User: What is the target?

Advisor: It is the chemotaxis protein CheX from Oscillospiraceae, possibly just one domain of it.

User: The target sequence is: MNTALPKDQLQEVLDRITREVTRESVGIQLAQGESSPGEDLCTVHIGFSQGFHSTLSLRADTAMLTRLTQSFIQEENVIPQDVEDVAKEYFNVLCGQISSALFQATKIASRFTVPAFQQGSFSPEDYQEQFVLSYADENNGSAQLVHFVPVTGEQPETGDTTQTNEEKRR

The starting design, an 86-residue minibinder, is: RRRRRRRRIYLFFFAQLKRYYKKYFKDVDDDDDDDEEVIYLALQLFNILRNSRYFKVFKEYFPDVVDEIDDDNEESLVKVFLRFLR

This is the structural model for those sequences.
Amino acid sequence: MNTALPKDQLQEVLDRITREVTRESVGIQLAQGESSPGEDLCTVHIGFSQGFHSTLSLRADTAMLTRLTQSFIQEENVIPQDVEDVAKEYFNVLCGQISSALFQATKIASRFTVPAFQQGSFSPEDYQEQFVLSYADENNGSAQLVHFVPVTGEQPETGDTTQTNEEKRR
Amino acid sequence: RRRRRRRRIYLFFFAQLKRYYKKYFKDVDDDDDDDEEVIYLALQLFNILRNSRYFKVFKEYFPDVVDEIDDDNEESLVKVFLRFLR
């Protein structure tokens, strides 16, 4: 258990906030479905702690993140650095609103880390299980929001799977 | 071009913060800044700013408050941030 919410209620919050923020911030209508991103995908992820324990990850077709970036900055000509910069800030805003919604539901505050971005898929080294919300946009782009449940009983010597200082992992 | 794109990302980011503030705080007036629930909601909103590349800009705008950051000053910084969004 990584929140005070049952799984179904947690998934409802994650889904509602993801669809609301995406529509409101960049004008993209997400439809829940079963699609998954193709081979050309990017991932942005954030670690949550305290009231909500998760590695939360958004993986999406690069084309979909490019369209999101074009909408975000109102410019058709974007470069890969723009996509990374915008994906990070978009996910930062999304995770902040997820955090507020979880606080309103549970009265337990959470904290989250700076976003990390990479080409290709991401999974933490160690997790107990994962829960996936799958989305498509109007252009048949696919995205998935993935909640990785951290290993129970993790102690300071192993640390958070998303935020170990890199000097410790030489 | 690079400067123009960075300015657009910056403006859009803060517009999202203001829209989020209006969504969750629309019935909260200035006298409610001491309400613990308001402070905790504002801390969640502040984490967006703290984790962004634009936190440096915020710190330059409020240097006297930010230079004393610790757990005891976090609530004061959040109140300054709420004033900035208003």

Where does it sit?

Advisor: Mainly its first two helices lie against a largely helical face of CheX. The site includes the target's Ser25 and Ile73, the stretch from Asp82 to Gln104, and a strand around Phe112. All structures and binding outcomes here are predicted, not measured.

User: In the first round, is S52A favourable or unfavourable for binding?

Advisor: Strongly unfavourable, by prediction. The binder's loop residue Ser52 only grazes the target's Glu89 and Asn92, yet with alanine no reliable complex emerges. Such faint contacts don't explain the loss, though the hydroxyl may support the loop's shape.

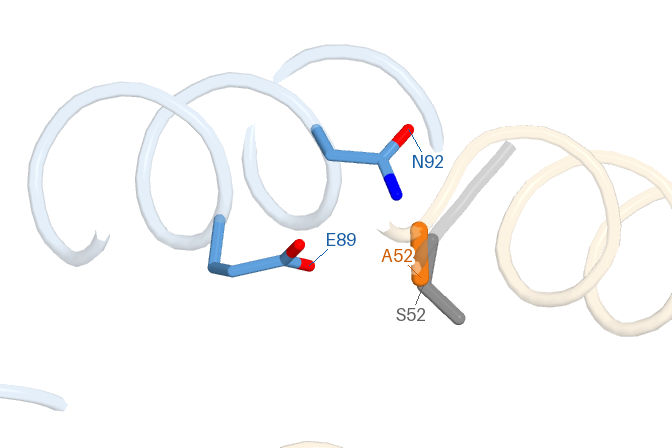
S52A near the target's Glu89 and Asn92, with the old side chain gray, the new one orange and target residues blue. In every panel, a dashed line is a polar contact in that particular model; a bond that most other predictions lack is treated as absent in the text.

User: How does Y40F fare against the incumbent, the best design so far?

Advisor: About equally in the model, so it is not kept. Either ring on the binder's second helix rests against the target's Phe103, suggesting the hydroxyl is dispensable.

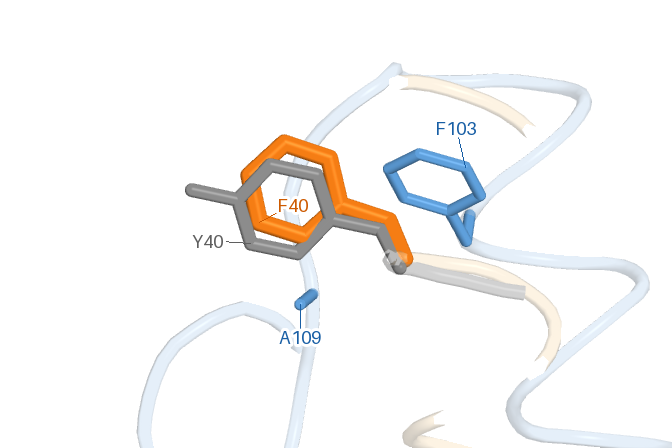
Y40F beside the target's Phe103 and Ala109.

User: What happens to affinity with Y20K+N51H?

Advisor: Predicted affinity falls sharply, and the pair is dropped. The binder's Tyr20, on the first helix, lies over the target's Gly96, Gln97 and Ser100, hydrogen bonding to Gly96 and Ser100. Its Asn51, on the second, bonds to the target backbone at Phe112 and Thr113. The variant has no dependable placement, and either mutation could be responsible.

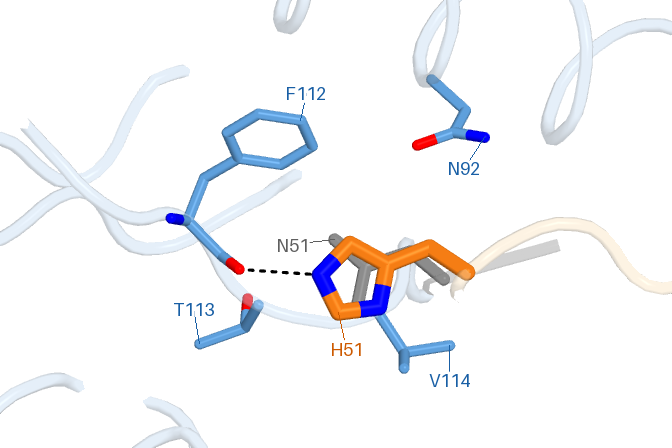
N51H with the target's Asn92, Phe112, Thr113 and Val114.

User: Does Y24H+Y40F weaken or strengthen the grip?

Advisor: Neither; the modelled grip is essentially unchanged, and the incumbent stays. On the binder's first helix, Tyr24 leans on the target's Gln104, which histidine only brushes. Phe40 keeps the target's Phe103 and adds Ala109.

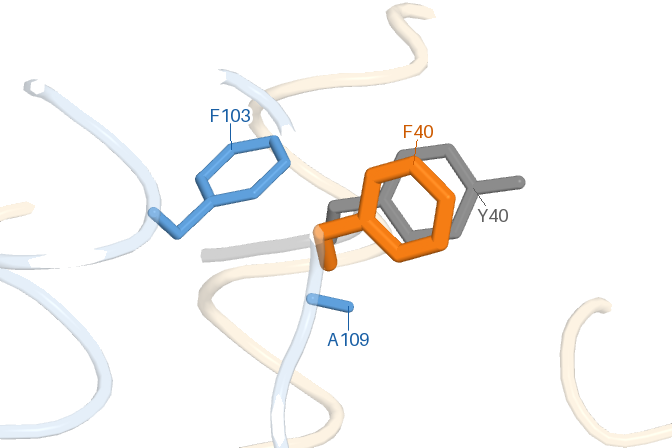
Y40F with the target's Phe103 and Ala109.

User: Claim: R5V+I9V and the incumbent bind about equally. True or false?

Advisor: True, as predicted, so neither is adopted. On the binder's first helix, Val5 loses arginine's salt bridge to the target's Asp82 but still touches Ile73. Val9 keeps the target's Val86 and lets go of Ile73. A new salt bridge from binder Arg4 to target Glu75 may compensate.

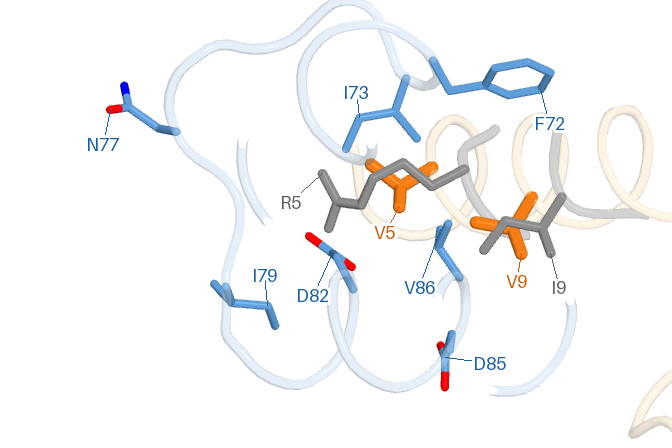
R5V+I9V near the target's Ile73, Asp82 and Val86.

User: Is R8Y favourable or unfavourable?

Advisor: It looks neutral in the prediction and is set aside. This first-helix position trades a salt bridge with the target's Glu75 for ring packing on Ile73, apparently an even exchange.

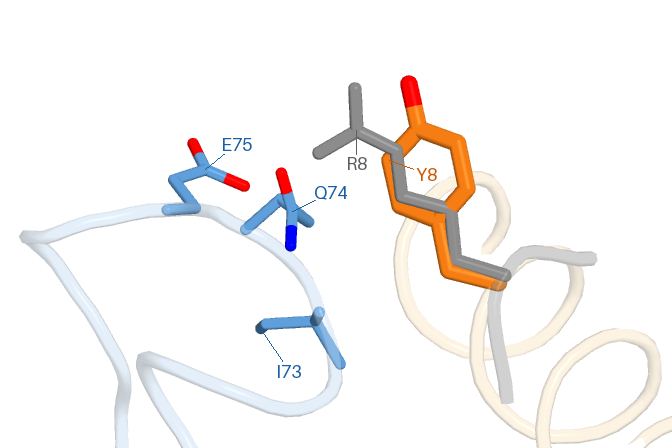
R8Y beside the target's Ile73, Gln74 and Glu75.

User: How does Q44N compare with the incumbent?

Advisor: It is predicted to fare better and becomes the incumbent. On the binder's second helix, Gln44 hydrogen bonds to the target's Ser99 and the Ser110 backbone. Asparagine, one carbon shorter, keeps Ser99 and bonds to Ser100 and the Gly96 backbone instead of Ser110. The shorter amide seems to suit these small residues. Binder Ser52 also gains a hydrogen bond to target Glu89.

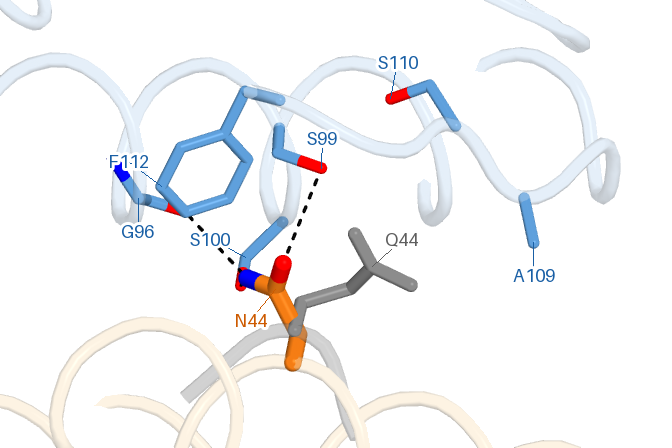
Q44N among the target's Gly96, Ser99, Ser100 and Ser110.

User: What does R5K do to affinity?

Advisor: Computed affinity holds steady, so arginine stays. Either positive side chain on the binder touches the target's Ile73, bonds to the Asn77 backbone and forms a salt bridge with Asp82.

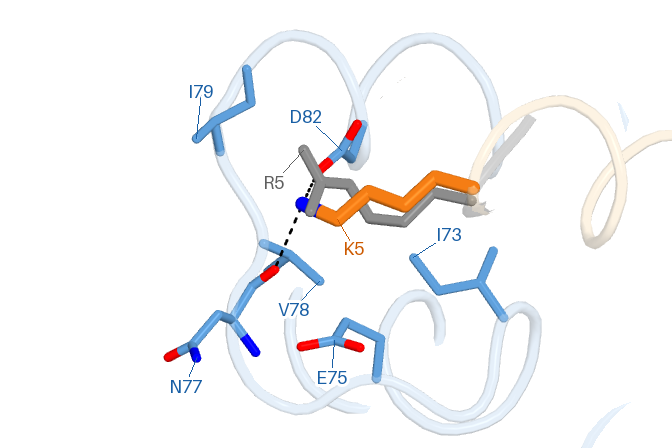
R5K with the target's Ile73, Asn77 and Asp82.

User: Does L41F loosen or tighten the grip?

Advisor: The expected grip is much the same, and leucine is retained. On the binder's second helix, Leu41 sits against the target's Ser100. Phenylalanine also reaches Gln104, but touching that polar side chain seems to add little.

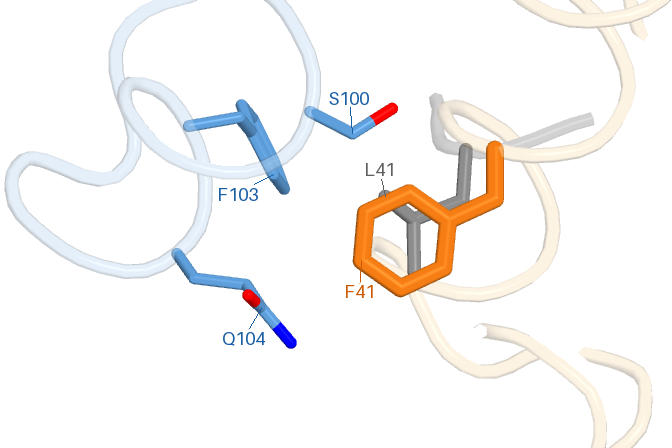
L41F near the target's Ser100, Phe103 and Gln104.

User: Claim: R4H+Y24M binds about as well as the incumbent. True or false?

Advisor: True in the model, and the incumbent stands. Neither residue at binder position 4 holds a lasting target contact. Met24 gives up tyrosine's hydrogen bond to the target's Gln97 backbone and only skims Ser100 and Gln104, so the ring appears replaceable.

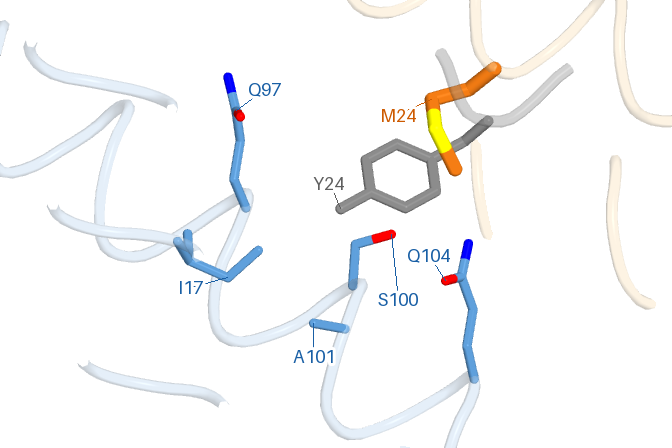
Y24M near the target's Gln97, Ser100 and Gln104.

User: Is R5K+F12W favourable or unfavourable?

Advisor: It is predicted to be favourable, and both mutations carry forward. Lys5 repeats arginine's contacts. On the binder's first helix, Phe12 touches the target's Ser25, Val26 and Phe72. Tryptophan leaves Val26, spreads onto Glu89, Tyr90 and Val93, and hydrogen bonds to the Ser25 backbone. Since R5K alone is neutral on the same incumbent, the gain probably comes from the larger ring and its NH donor.

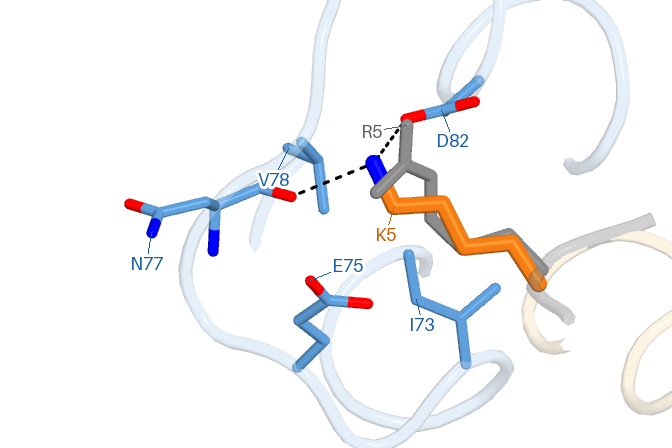
R5K with the target's Ile73, Asn77 and Asp82.

User: How does Y54R fare against this incumbent?

Advisor: Better, by prediction, and it takes over. On the binder's third helix, Tyr54 merely rests on the target's Glu89, whereas arginine forms salt bridges with Asp85 and Glu89. A positive charge plausibly suits this acidic patch better than a neutral ring.

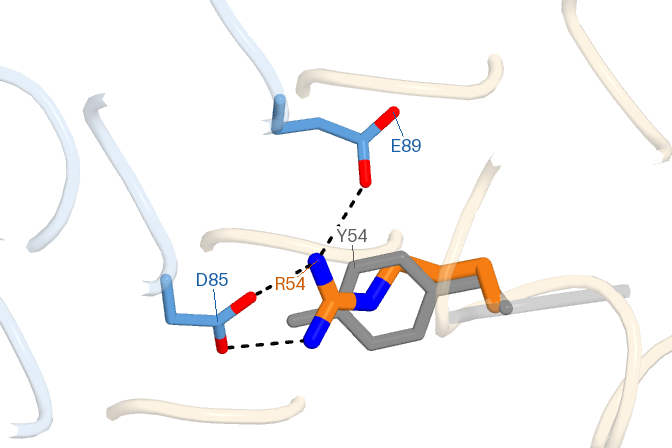
Y54R facing the target's Asp85 and Glu89.

User: What happens to affinity with Y24N+S52A?

Advisor: Modelled affinity drops steeply, so both are discarded. The binder's Asn24 replaces packing on the target's Ser100 and Gln104 with a hydrogen bond to Gln104. Ala52 cannot keep serine's hydrogen bond to target Glu89, and binder Arg54 loses its bridge to Asp85. S52A is the likelier cause, given its earlier effect alone, but Y24N may contribute.

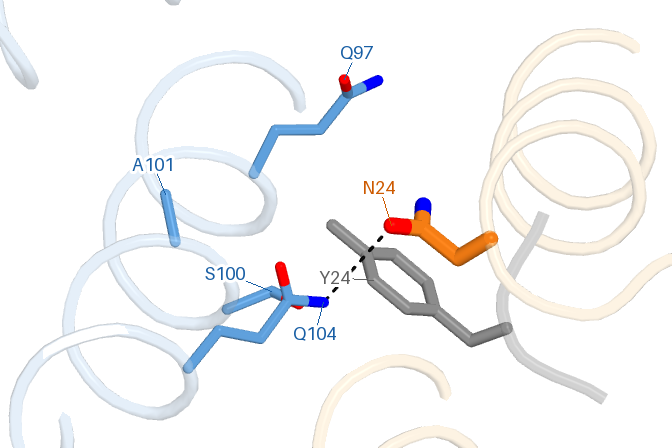
Y24N near the target's Gln97, Ser100 and Gln104.

User: Does F55L weaken or strengthen the grip?

Advisor: It weakens the predicted grip, so phenylalanine stays. Neither side chain on the binder's third helix keeps steady contact with CheX, so direct contacts offer no explanation. Binder Gln16 loses its hydrogen bond to target Ser25, and the ring may help support the binder's fold.

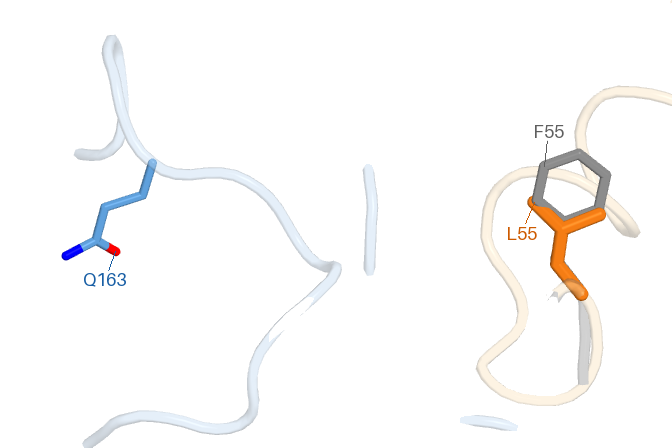
F55L with the target's Gln163.

User: Claim: L41F, on the present incumbent, binds about equally. True or false?

Advisor: True, as computed, and it is not adopted. The ring extends from the target's Ser100 to Phe103 and Gln104, but binder Asn44 loses its hydrogen bond to Ser99, perhaps offsetting the added packing.

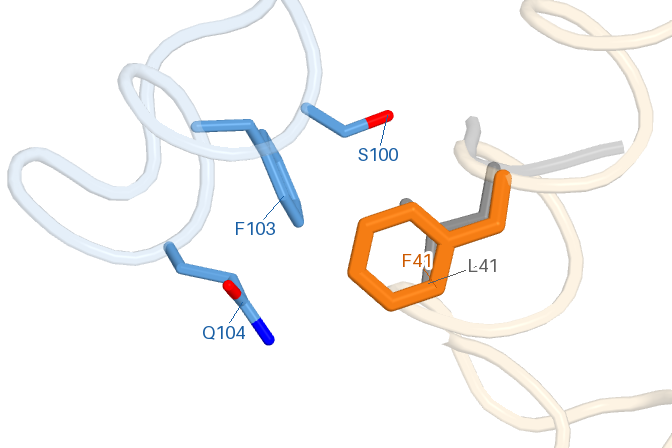
L41F beside the target's Ser100, Phe103 and Gln104.

User: Is Y40F favourable or unfavourable on this incumbent?

Advisor: Neither, in the prediction, so tyrosine remains. The binder's Tyr40 now hydrogen bonds to the target's Ser99 and the Ser110 backbone. Phenylalanine loses those bonds but still lies on Phe103 and Ala109, which suggests the ring matters more than the hydroxyl.

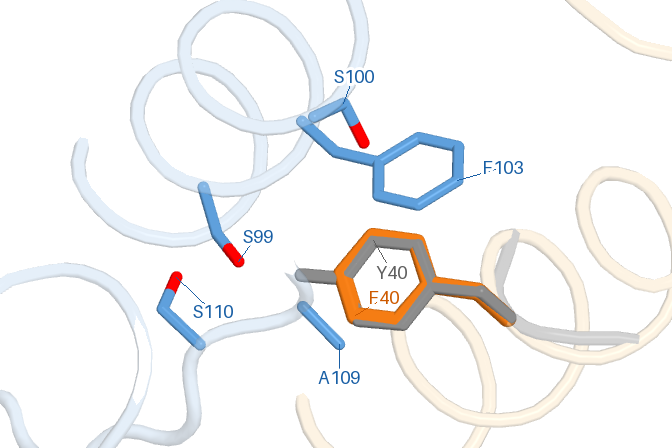
Y40F among the target's Ser99, Phe103, Ala109 and Ser110.

User: Which design is best overall?

Advisor: The one carrying R5K+F12W+Q44N+Y54R, which is predicted to bind far better than the start, with a confidently modelled interface. Its sequence is: RRRRKRRRIYLWFFAQLKRYYKKYFKDVDDDDDDDEEVIYLALNLFNILRNSRRFKVFKEYFPDVVDEIDDDNEESLVKVFLRFLR

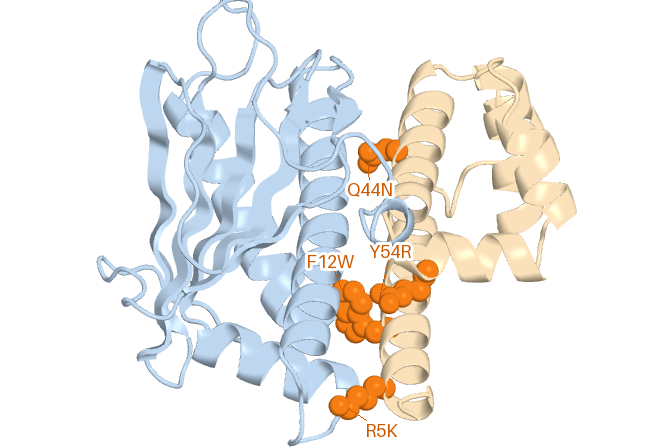
The final complex, with the target pale blue, the binder pale orange and side chains that differ from the start as orange spheres.

User: What does this target want from a binder?

Advisor: The predictions favour a large aromatic hydrogen-bond donor at binder position 12, against the target's Ser25, Phe72 and Tyr90. They favour a short amide at 44, facing the target's Gly96, Ser99 and Ser100, and a positive side chain at 54 for its Asp85 and Glu89.

They also favour keeping the binder's Ser52 and Phe55, avoiding alanine and leucine there respectively. Its Tyr20 and Asn51 are best left in place, though they are only tested together. Either tyrosine or phenylalanine at binder position 40 covers the target's Phe103. Binder positions 5, 8, 9 and 41 tolerate the changes tried, as does 24 with histidine or methionine, and extra bulk at 41 brings no predicted gain.